An isoleucine in a surface loop marks this site on the target, an archaeal YhbY family RNA-binding protein. It offers an antibody Fv both a greasy side chain to pack against and an exposed backbone for hydrogen bonding.

Target sequence: MPKKPAPAPLSHHQLEPALRIGKAGITEETIKKLTHILKKNKTVKVKFLASAIQDNKKQLAEQLADSTNTKIVHRVGFVVVLARKS

Starting Fv: VH: QVQLQESGPGLVKPSETLSLTCTVSGGSVSDSGSRWGWIRQPPGKGLEWIGSIISPIFTSYNPSLKSRVTISVDTSKNQFSLKMNSMTAADTAVYYCARLPKLTKKRGGSWEYDEDDYWGQGTLVTVSS VL: QSALTQPPSVSGAPGQRVAISCTGSSANNLRRNSVHWYQQLPRTAPKLLIYGNNKRPSGVPDRFSGSQSGTSASLVITGLQPEDEADYFCQSIHRRFFRVVFGTGTKVTVL

Structure prediction before any mutation:
């Protein structure tokens, strides 16, 4: 039997981002904050600000997912939705 | 071939701020996932990592130095920089900038380091009154 | 942040085998970290010798090998050569935060 997918938000574009990432970037504190949010929620929405990172969006999202031990369940434009693997 | 060159003052007074710049040639500081670090070595002693940036915006710092260190990137000049506040005599060291092995996600989902390793020649910074 | 523990020095005659240990502490556990090794010749910048625990960069002879087991890592040099006389540093990299810790360094002397 296939695993039930992580619950997609009924309308993920209606959720406010839990975190916006701008020029200050991703730090250890960023990872800790997202990890804390994910203890309480199955998913978290992250928005990347700053057009200066447009060419690196996919790689940055993958680094973030790896650092938080999550999977990417949605990625469009500057928005990434991460879900707990377990 | 990637080459790195440190630039900045060789002498800093106690309590002042050190500013160093690393100029990169033969490669790009904005190359996806590339790691750019600052490492120091007091004369006759071991290596101490100060901090790194993984392009474009992921930063990591030595917890012992974090409160007084900032690493930044200037993509238009192909440079990355170190600012370290509140210098003391204990901060006297050779400071290196480096392009460190890059972590890459393979098709199977695993992450593996590459073999890239490029260092500047180092610059001695002396903290003296 | 505590350095990783390495012996201060090891020595061997040409052709012999030397091993350099690299041991983490409770604060700097090597489990789930990647270990790299650097060679530093006198008055030069460090040079990557082993990456990803056990891989050799192009140009590094196969007499250098690395391994990692539990809380400890090891660099082995077989067929010791006079040019191997240098300082050797292990380095761990935290998997998620990419924090880096160097070892205390080991001077290898060729007798």
């Amino acid at each position: 039997m296939p695993k039930k997918p992580a619950p997609a938000p009924l309308s993920h574009h209606q959720l406010e981002p839990a975190l916006r990432i701008g020029k200050a970037g991703i730090t250890e504190e960023t990872i800790k904050k997202l990890t804390h949010i994910l203890k309480k929620n199955k998913t978290v929405k992250v928005k990347f600000l700053a057009s200066a990172i447009q060419d690196n969006k996919k790689q940055l999202a993958e680094q973030l997912a790896d650092s938080t031990n999550t999977k990417i369940v949605h990625r469009v434009g500057f928005v990434v939705v991460l879900a707990r693997k377990s | 071939q990637v080459q790195l060159q440190e630039s900045g003052p060789g002498l800093v007074k106690p309590s002042e701020t050190l500013s160093l710049t690393c100029t990169v040639s033969g490669g790009s500081v904005s190359d996806s996932g590339s790691r750019w670090g600052w490492i120091r070595q007091p004369p006759g002693k071991g290596l101490e990592w100060i901090g790194s940036i993984i392009s474009p915006i992921f930063t990591s710092y030595n917890p012992s130095l974090k409160s007084r260190v900032t690493i930044s990137v200037d993509t238009s000049k192909n440079q990355f920089s170190l600012k370290m506040n509140s210098m003391t005599a204990a901060d006297t060291a050779v400071y290196y900038c480096a392009r460190l092995p890059k972590l890459t996600k393979k098709r199977g989902g695993s992450w593996e380091y590459d073999e890239d390793d490029y260092w500047g020649q180092g610059t001695l910074v002396t903290v003296s009154s | 942040q505590s350095a990783l523990t390495q012996p201060p020095s090891v020595s061997g005659a040409p052709g012999q085998r030397v091993a350099i240990s690299c041991t983490g502490s409770s604060a700097n556990n090597l489990r789930r970290n990647s270990v790299h090794w650097y060679q530093q010749l006198p008055r030069t910048a460090p040079k990557l010798l082993i990456y990803g625990n056990n891989k050799r960069p192009s140009g590094v002879p196969d007499r250098f090998s690395g391994s990692q087991s539990g809380t400890s890592a090891s660099l082995v040099i077989t067929g010791l050569q006079p040019e191997d006389e240098a300082d050797y540093f292990c380095q761990s990299i935290h998997r998620r935060f990419f924090r880096v810790v160097f070892g205390t360094g080991t001077k290898v002397t060729v007798l």

Binder residues are labelled HC (heavy chain) or LC (light chain), and unlabelled residues belong to the target. Numbering is sequential along each chain. All structures and binding effects described here are computed, not measured.

Initially, CDR-H2 lies against that isoleucine, Ile26, and nearby Ile31 and Leu60. CDR-H3 reaches Glu62 and Asp66, while CDR-L3 spans the helices carrying Glu28 and Asp66. Each mutant is built from, and compared with, the best design so far.

## Mutant 1

Tyrosine replaces HC Ile57 and serine replaces HC Phe58. The isoleucine packs against Gly25, Ile26 and Leu60 and pairs with the Ile26 backbone; the phenylalanine covers Ile26 and Ile31. The predicted effect is strongly negative, with no reliable pose. Adding bulk at one position while removing its neighbour's ring probably spoils the hydrophobic fit.

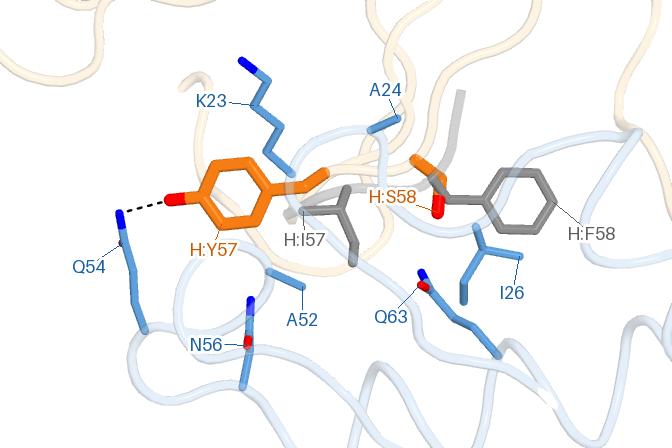
Tyrosine in place of HC Ile57 and serine in place of HC Phe58 near Ala24, Ile26 and Gln63, with old side chains gray, new ones orange and target residues blue. Dashes in these pictures mark polar contacts in a single prediction; a bond that most other predictions lack is treated as absent in the text.

## Mutant 2

This mutant has leucine in place of HC Thr59, a backbone partner of Ile26, and glutamate in place of LC Phe97, which rests on Glu28, Ile31 and Lys32. The modelled interface deteriorates. HC Leu59 keeps the backbone bond, but LC Glu97 packs only against Glu28, suggesting that lost nonpolar cover and charge repulsion outweigh a new LC Arg96 hydrogen bond to Asn69.

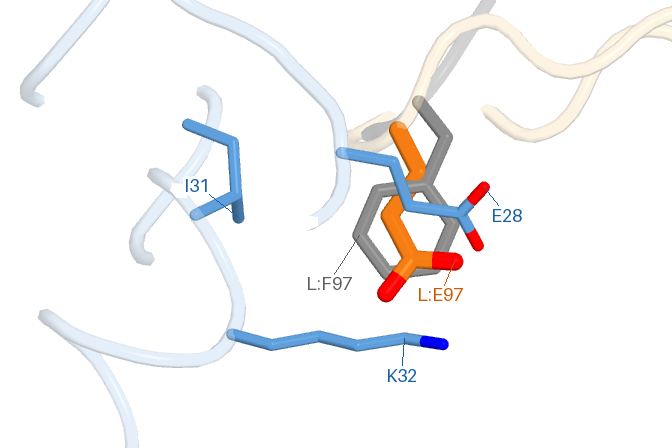
Glutamate in place of LC Phe97, with Glu28, Ile31 and Lys32.

## Mutant 3

Alanine replaces HC Ser32, which grazes Asn56 and Gln59, and leucine replaces both HC Ser55, near Gln63, and LC Arg96, which packs on Ser67 and forms a backbone hydrogen bond with it. The combination is predicted to impair binding severely. No dependable pose remains; these polar surroundings may disfavor nonpolar replacements.

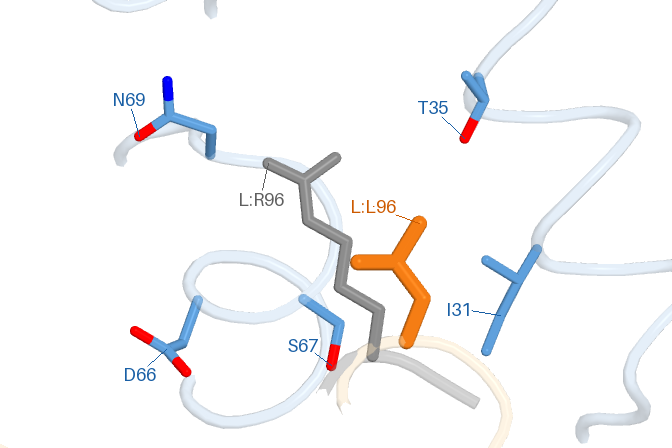
Leucine in place of LC Arg96, with Thr35, Ser67 and Asn69.

## Mutant 4

Threonine stands in place of HC Ile54, which brushes Gln63, and serine in place of LC Arg95, which forms a salt bridge with Asp66. The modelled interface deteriorates sharply and the pose becomes uncertain. Losing the charge pair is a plausible cause, although the threonine could also unsettle CDR-H2.

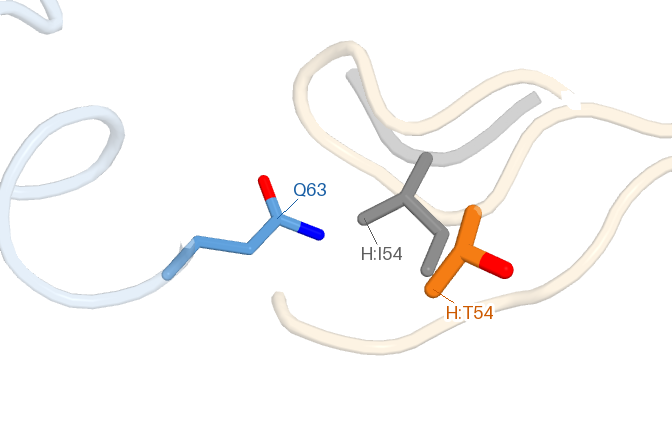
Threonine in place of HC Ile54, beside Gln63.

## Mutant 5

Glycine replaces HC Ile57, which lies on Gly25, Ile26 and Leu60, and threonine replaces LC Arg99, the salt-bridge partner of Glu28. A large negative effect is predicted, without a trustworthy pose. The binder probably suffers from surrendering hydrophobic packing and charge pairing together.

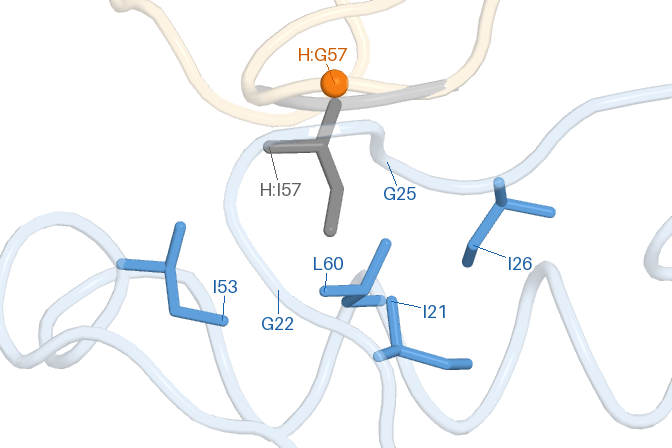
Glycine in place of HC Ile57, overlaid on the earlier pose, with Gly25, Ile26 and Leu60.

## Mutant 6

Here glycine is in place of HC Ser32 and arginine in place of LC Phe98. The old residues make only glancing contact, the serine with Asn56 and Gln59, the phenylalanine with Ser67. The pair is predicted to improve binding and is carried forward. LC Arg98 forms a salt bridge with Asp66, and CDR-H2 gains contacts with Gln63, although HC Ile57 stops packing on Ile26. Positive charge plausibly suits this acidic spot, but the glycine may also contribute.

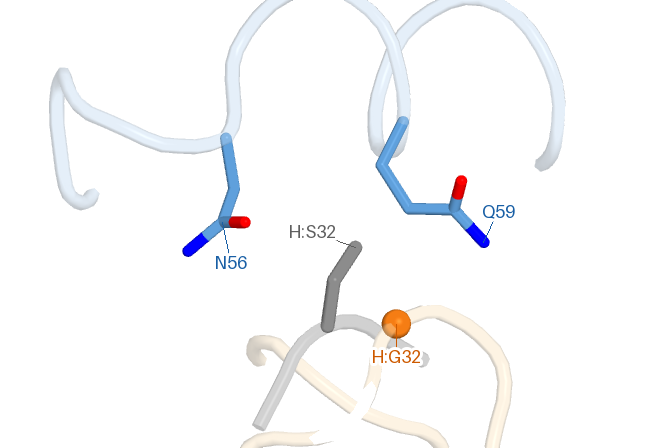
Glycine in place of HC Ser32, with Asn56 and Gln59.

## Mutant 7

Threonine replaces HC Gly32, near Gln59; phenylalanine replaces HC Ile57, now on Gly25 and Ile53; and aspartate replaces LC Arg95, paired with Asp66. The predicted effect is negative. HC Thr32 hydrogen-bonds to Asn56 and HC Phe57 packs on Ile53 and Leu60, but the LC Arg95 salt bridge and the recent Gln63 contacts vanish. Charge reversal near Asp66 is a likely liability.

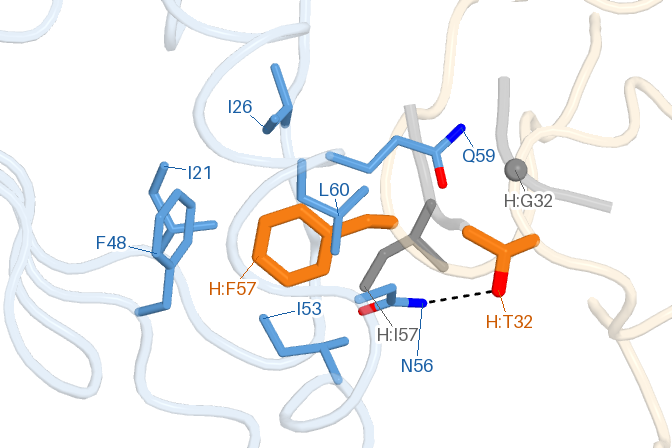
Phenylalanine in place of HC Ile57 and threonine in place of HC Gly32, with Ile53, Asn56, Gln59 and Leu60.

## Mutant 8

Tyrosine replaces both HC Trp111, which contacts Glu62 and Asp66, and LC Arg96, now hydrogen-bonded to Thr35 and Ser67. Glutamate replaces LC Arg98, paired with Asp66. These substitutions are predicted to impair binding. HC Tyr111 holds Asp66 but loses Glu62, LC Tyr96 lies on Ser67 and Asn69, and LC Glu98 finds no stable partner. Again, an acid seems poorly matched to Asp66.

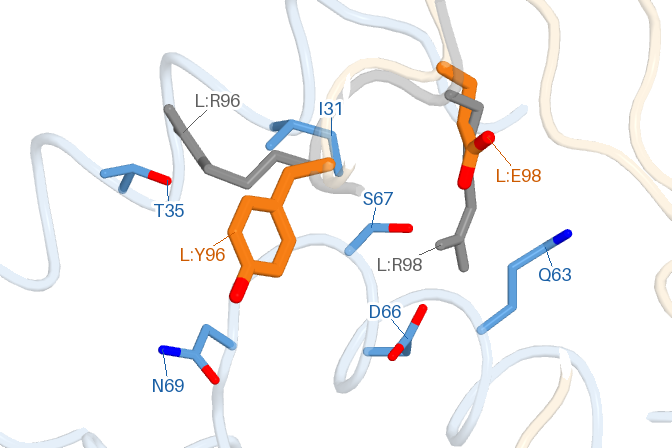
Tyrosine in place of LC Arg96 and glutamate in place of LC Arg98, with Thr35, Asp66, Ser67 and Asn69.

## Mutant 9

This mutant combines proline in place of HC Thr59, backbone-bonded to Ile26, with tyrosine in place of LC Arg96, which contacts Thr35 and Ser67. The modelled interface improves, and both substitutions are kept. LC Tyr96 retains the backbone bond to Ser67 and packs on Ser67 and Asn69, while HC Ile57 gains Ala24. HC Pro59 loses the Ile26 hydrogen bond but may compensate by stiffening its loop; the individual contributions are unresolved.

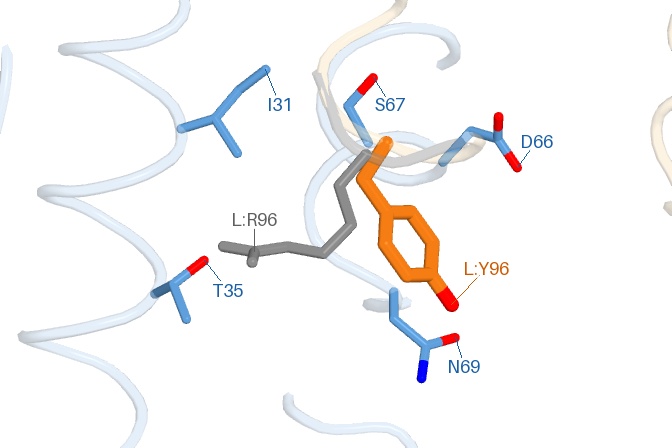
Tyrosine in place of LC Arg96, with Thr35, Ser67 and Asn69.

## Mutant 10

Arginine returns in place of LC Tyr96, which lies on Ser67 and Asn69, and tyrosine replaces LC Arg98, paired with Asp66. The predicted effect is large and negative. LC Arg96 reproduces the old tyrosine's contacts, whereas LC Tyr98 trades the salt bridge for a hydrogen bond to Ser67. That trade is the likelier cause, though HC Ile57 also loses Ala24.

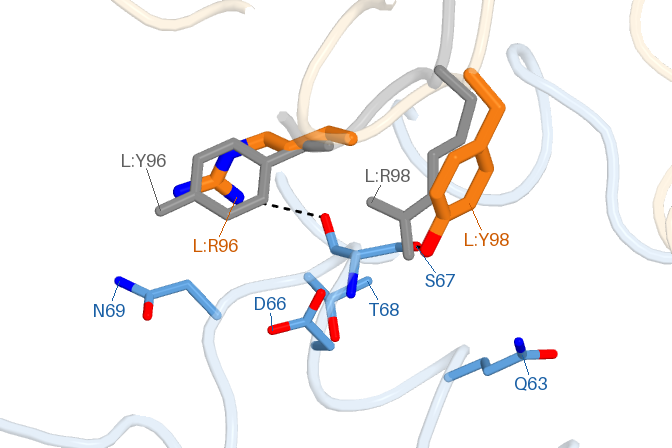
Arginine in place of LC Tyr96 and tyrosine in place of LC Arg98, with Asp66, Ser67 and Asn69.

## Mutant 11

Tyrosine replaces HC Ser110 and aspartate replaces LC His94, neither of which touches the target consistently. The pair is predicted to impair binding greatly, leaving no reliable pose. Direct contacts do not explain this result.

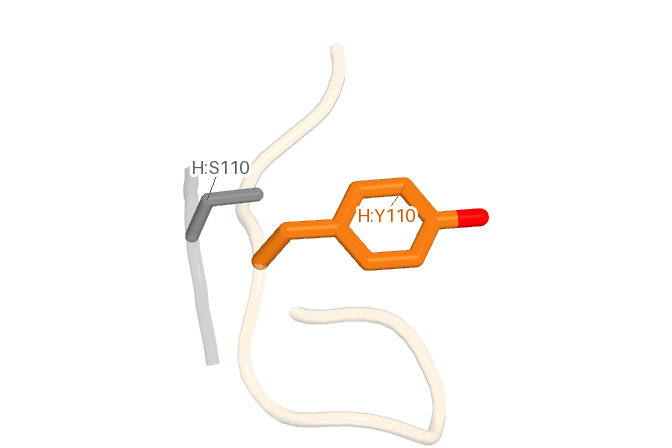
Tyrosine in place of HC Ser110, with no target residue close enough to show.

## Mutant 12

Lysine replaces HC Gly33, which skims Gln59 and Gln63; glutamate replaces HC Pro56, packed on Asn56, Gln59 and Leu60; and leucine replaces HC Ile57, on Ala24, Gly25 and Leu60. The modelled interface deteriorates. HC Leu57 keeps the Ile26 backbone bond and packs on Ala52, Ile53 and Leu60, but neither charged residue engages the target. Loss of the proline's compact nonpolar surface may be responsible.

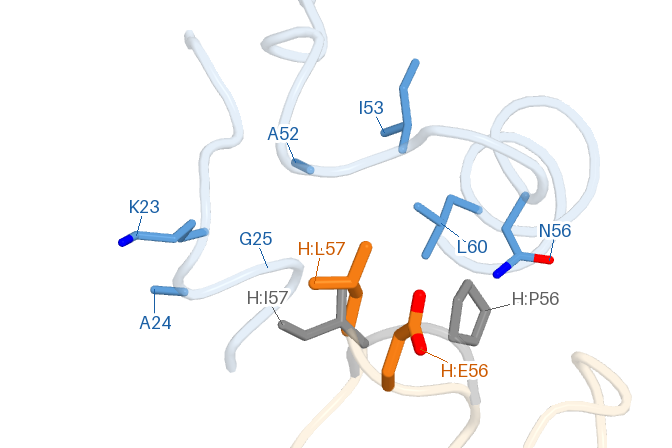
Leucine in place of HC Ile57 and glutamate in place of HC Pro56, with Gly25, Ile53, Asn56 and Leu60.

## Mutant 13

Glutamine is placed at LC Phe97, which covers Glu28, Ile31 and Lys32, and lysine at LC Arg98, paired with Asp66. The predicted effect is strongly negative, and the pose is unresolved. Since lysine preserves the charge, the missing ring is a reasonable suspect, although arginine's hydrogen-bonding geometry may also matter.

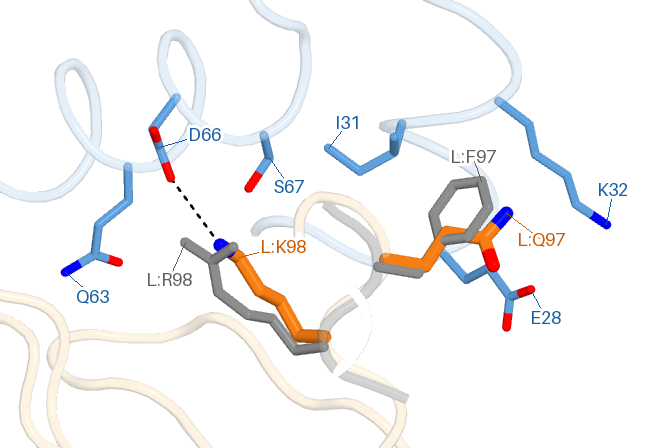
Lysine in place of LC Arg98 and glutamine in place of LC Phe97, with Glu28, Ile31, Lys32 and Asp66.

## Mutant 14

Serine replaces HC Gly33, near Gln59 and Gln63; tryptophan replaces HC Phe58, on Ile26, Ile31 and Ser67; and tyrosine replaces LC Arg98, paired with Asp66. The modelled interface deteriorates greatly, with no credible pose. LC Tyr98 is shared with mutant 10, which casts suspicion on it without isolating it.

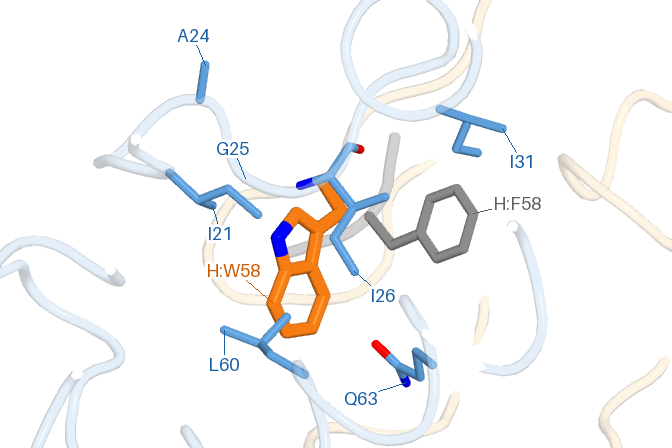
Tryptophan in place of HC Phe58, overlaid on the earlier pose, with Ile26, Ile31 and Leu60.

## Mutant 15

Tyrosine in place of HC Ser110 and aspartate in place of LC His94, both without lasting target contact, now accompany arginine in place of LC Tyr96, which lies on Ser67 and Asn69. The predicted effect is positive, and all three are retained. HC Tyr110 and LC Asp94 still make no stable contact, but LC Arg96 packs on Ile31 and hydrogen-bonds to Thr35 and Ser67. HC Ser30 gains Asn56, and HC Ile54 and HC Leu103 gain Gln63, while some other CDR-H2 contacts lapse.

Only LC Arg96 distinguishes this from mutant 11, so it makes the difference in this background, perhaps by offsetting the nearby aspartate's charge.

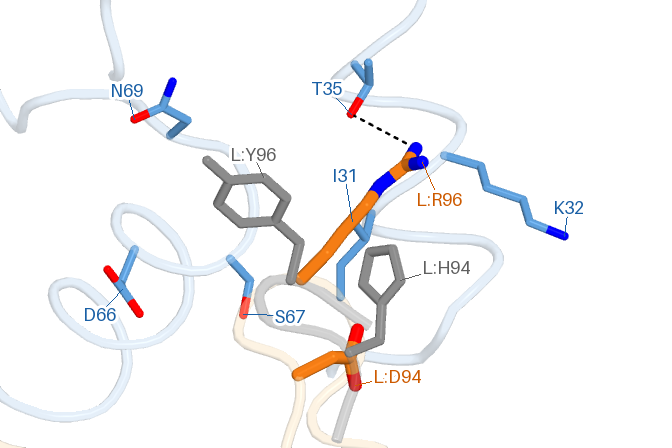
Arginine in place of LC Tyr96 and aspartate in place of LC His94, with Ile31, Thr35 and Ser67.

## Mutant 16

Phenylalanine replaces HC Asp31, which grazes Asn56; tryptophan replaces HC Phe58, on Ile26, Ile31 and Gln63; and glutamine replaces LC Arg98, bonded to Gln63 and Asp66. Predicted binding is essentially unchanged, and the mutant is not adopted. HC Trp58 extends to Leu64 and Ser67, LC Gln98 hydrogen-bonds to Ser67, and HC Phe31 has no steady partner. The broader ring may offset the lost salt bridge and reduced heavy-chain contact with Leu60 and Gln63.

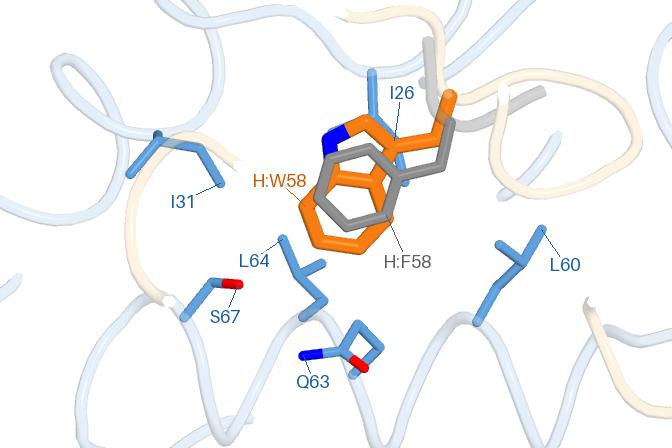
Tryptophan in place of HC Phe58, with Ile26, Ile31, Gln63, Leu64 and Ser67.

## Mutant 17

Arginine replaces HC Lys105, which brushes Glu62, and glutamine replaces HC Glu112, which has no stable target contact. The pair is predicted to impair binding substantially. Neither new residue engages the target, but the pose shifts and LC Arg96 loses Ile31 and Thr35, suggesting an indirect effect through CDR-H3 conformation.

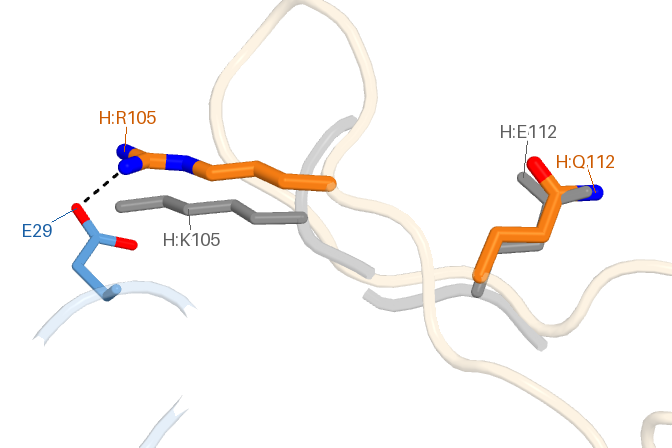
Arginine in place of HC Lys105 and glutamine in place of HC Glu112, with Glu29 and the old binder overlaid on the new pose.

## Mutant 18

Glutamate replaces HC Ser30, which forms a backbone hydrogen bond with Asn56; proline replaces HC Gly32, near Asn56 and Gln59; and leucine replaces HC Phe58, on Ile26, Ile31 and Gln63. A large negative effect is predicted, with no dependable pose. Proline may distort CDR-H1, and leucine may underfill the ring's space.

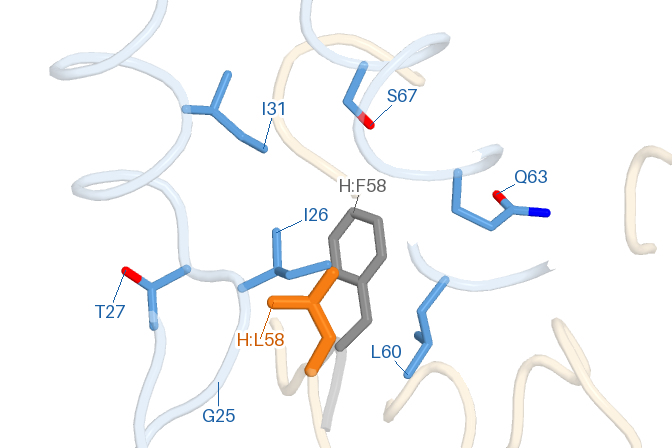
Leucine in place of HC Phe58, overlaid on the earlier pose, with Ile26, Ile31 and Gln63.

## Final design and target preferences

Mutant 15 is the best design overall, with a confidently modelled interface and much better predicted binding than the start. It carries the substituted residues HC Gly32, Pro59 and Tyr110 and LC Asp94 and Arg98.

Final Fv: VH: QVQLQESGPGLVKPSETLSLTCTVSGGSVSDGGSRWGWIRQPPGKGLEWIGSIISPIFPSYNPSLKSRVTISVDTSKNQFSLKMNSMTAADTAVYYCARLPKLTKKRGGYWEYDEDDYWGQGTLVTVSS VL: QSALTQPPSVSGAPGQRVAISCTGSSANNLRRNSVHWYQQLPRTAPKLLIYGNNKRPSGVPDRFSGSQSGTSASLVITGLQPEDEADYFCQSIDRRFRRVVFGTGTKVTVL

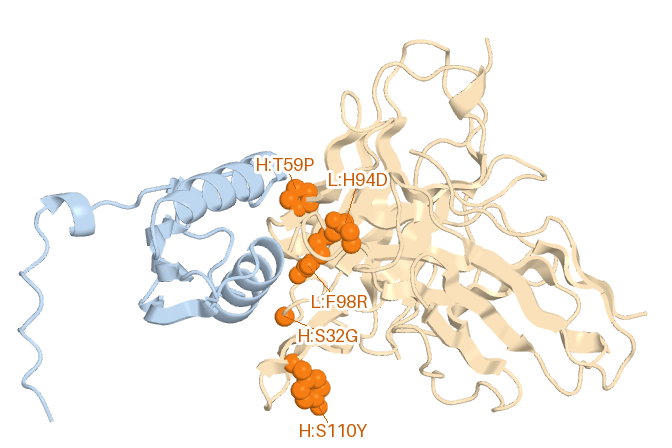
The final complex, with the target pale blue, the binder pale orange and side chains that differ from the start as orange spheres.

Because every mutant combines substitutions, preferences at single positions are inferences. The predictions favor a nonpolar CDR-H2: HC Pro56 against Ile53 and Leu60, HC Ile57 against Gly25, Phe48 and Ile53 with its backbone paired to Ile26, and an aromatic ring at HC 58 over Ile26 and Ile31. They also favor HC Trp111 along Glu62, Gln63 and Asp66, and LC Phe97 over Ile31 and its charged neighbours.

Around this packing, the models favor arginines: LC Arg95 and LC Arg98 at Asp66, LC Arg99 at Glu28, and LC Arg96 at Thr35 and Ser67. The best residue at LC 96 depends on its surroundings, and glutamine at LC 98 is tolerated in one combination. The predictions argue against acids facing Glu28 or Asp66, tyrosine at LC 98, and small or polar replacements in the hydrophobic contacts. Loop positions that hardly touch the target also need care, since changing them can upset the whole modelled pose.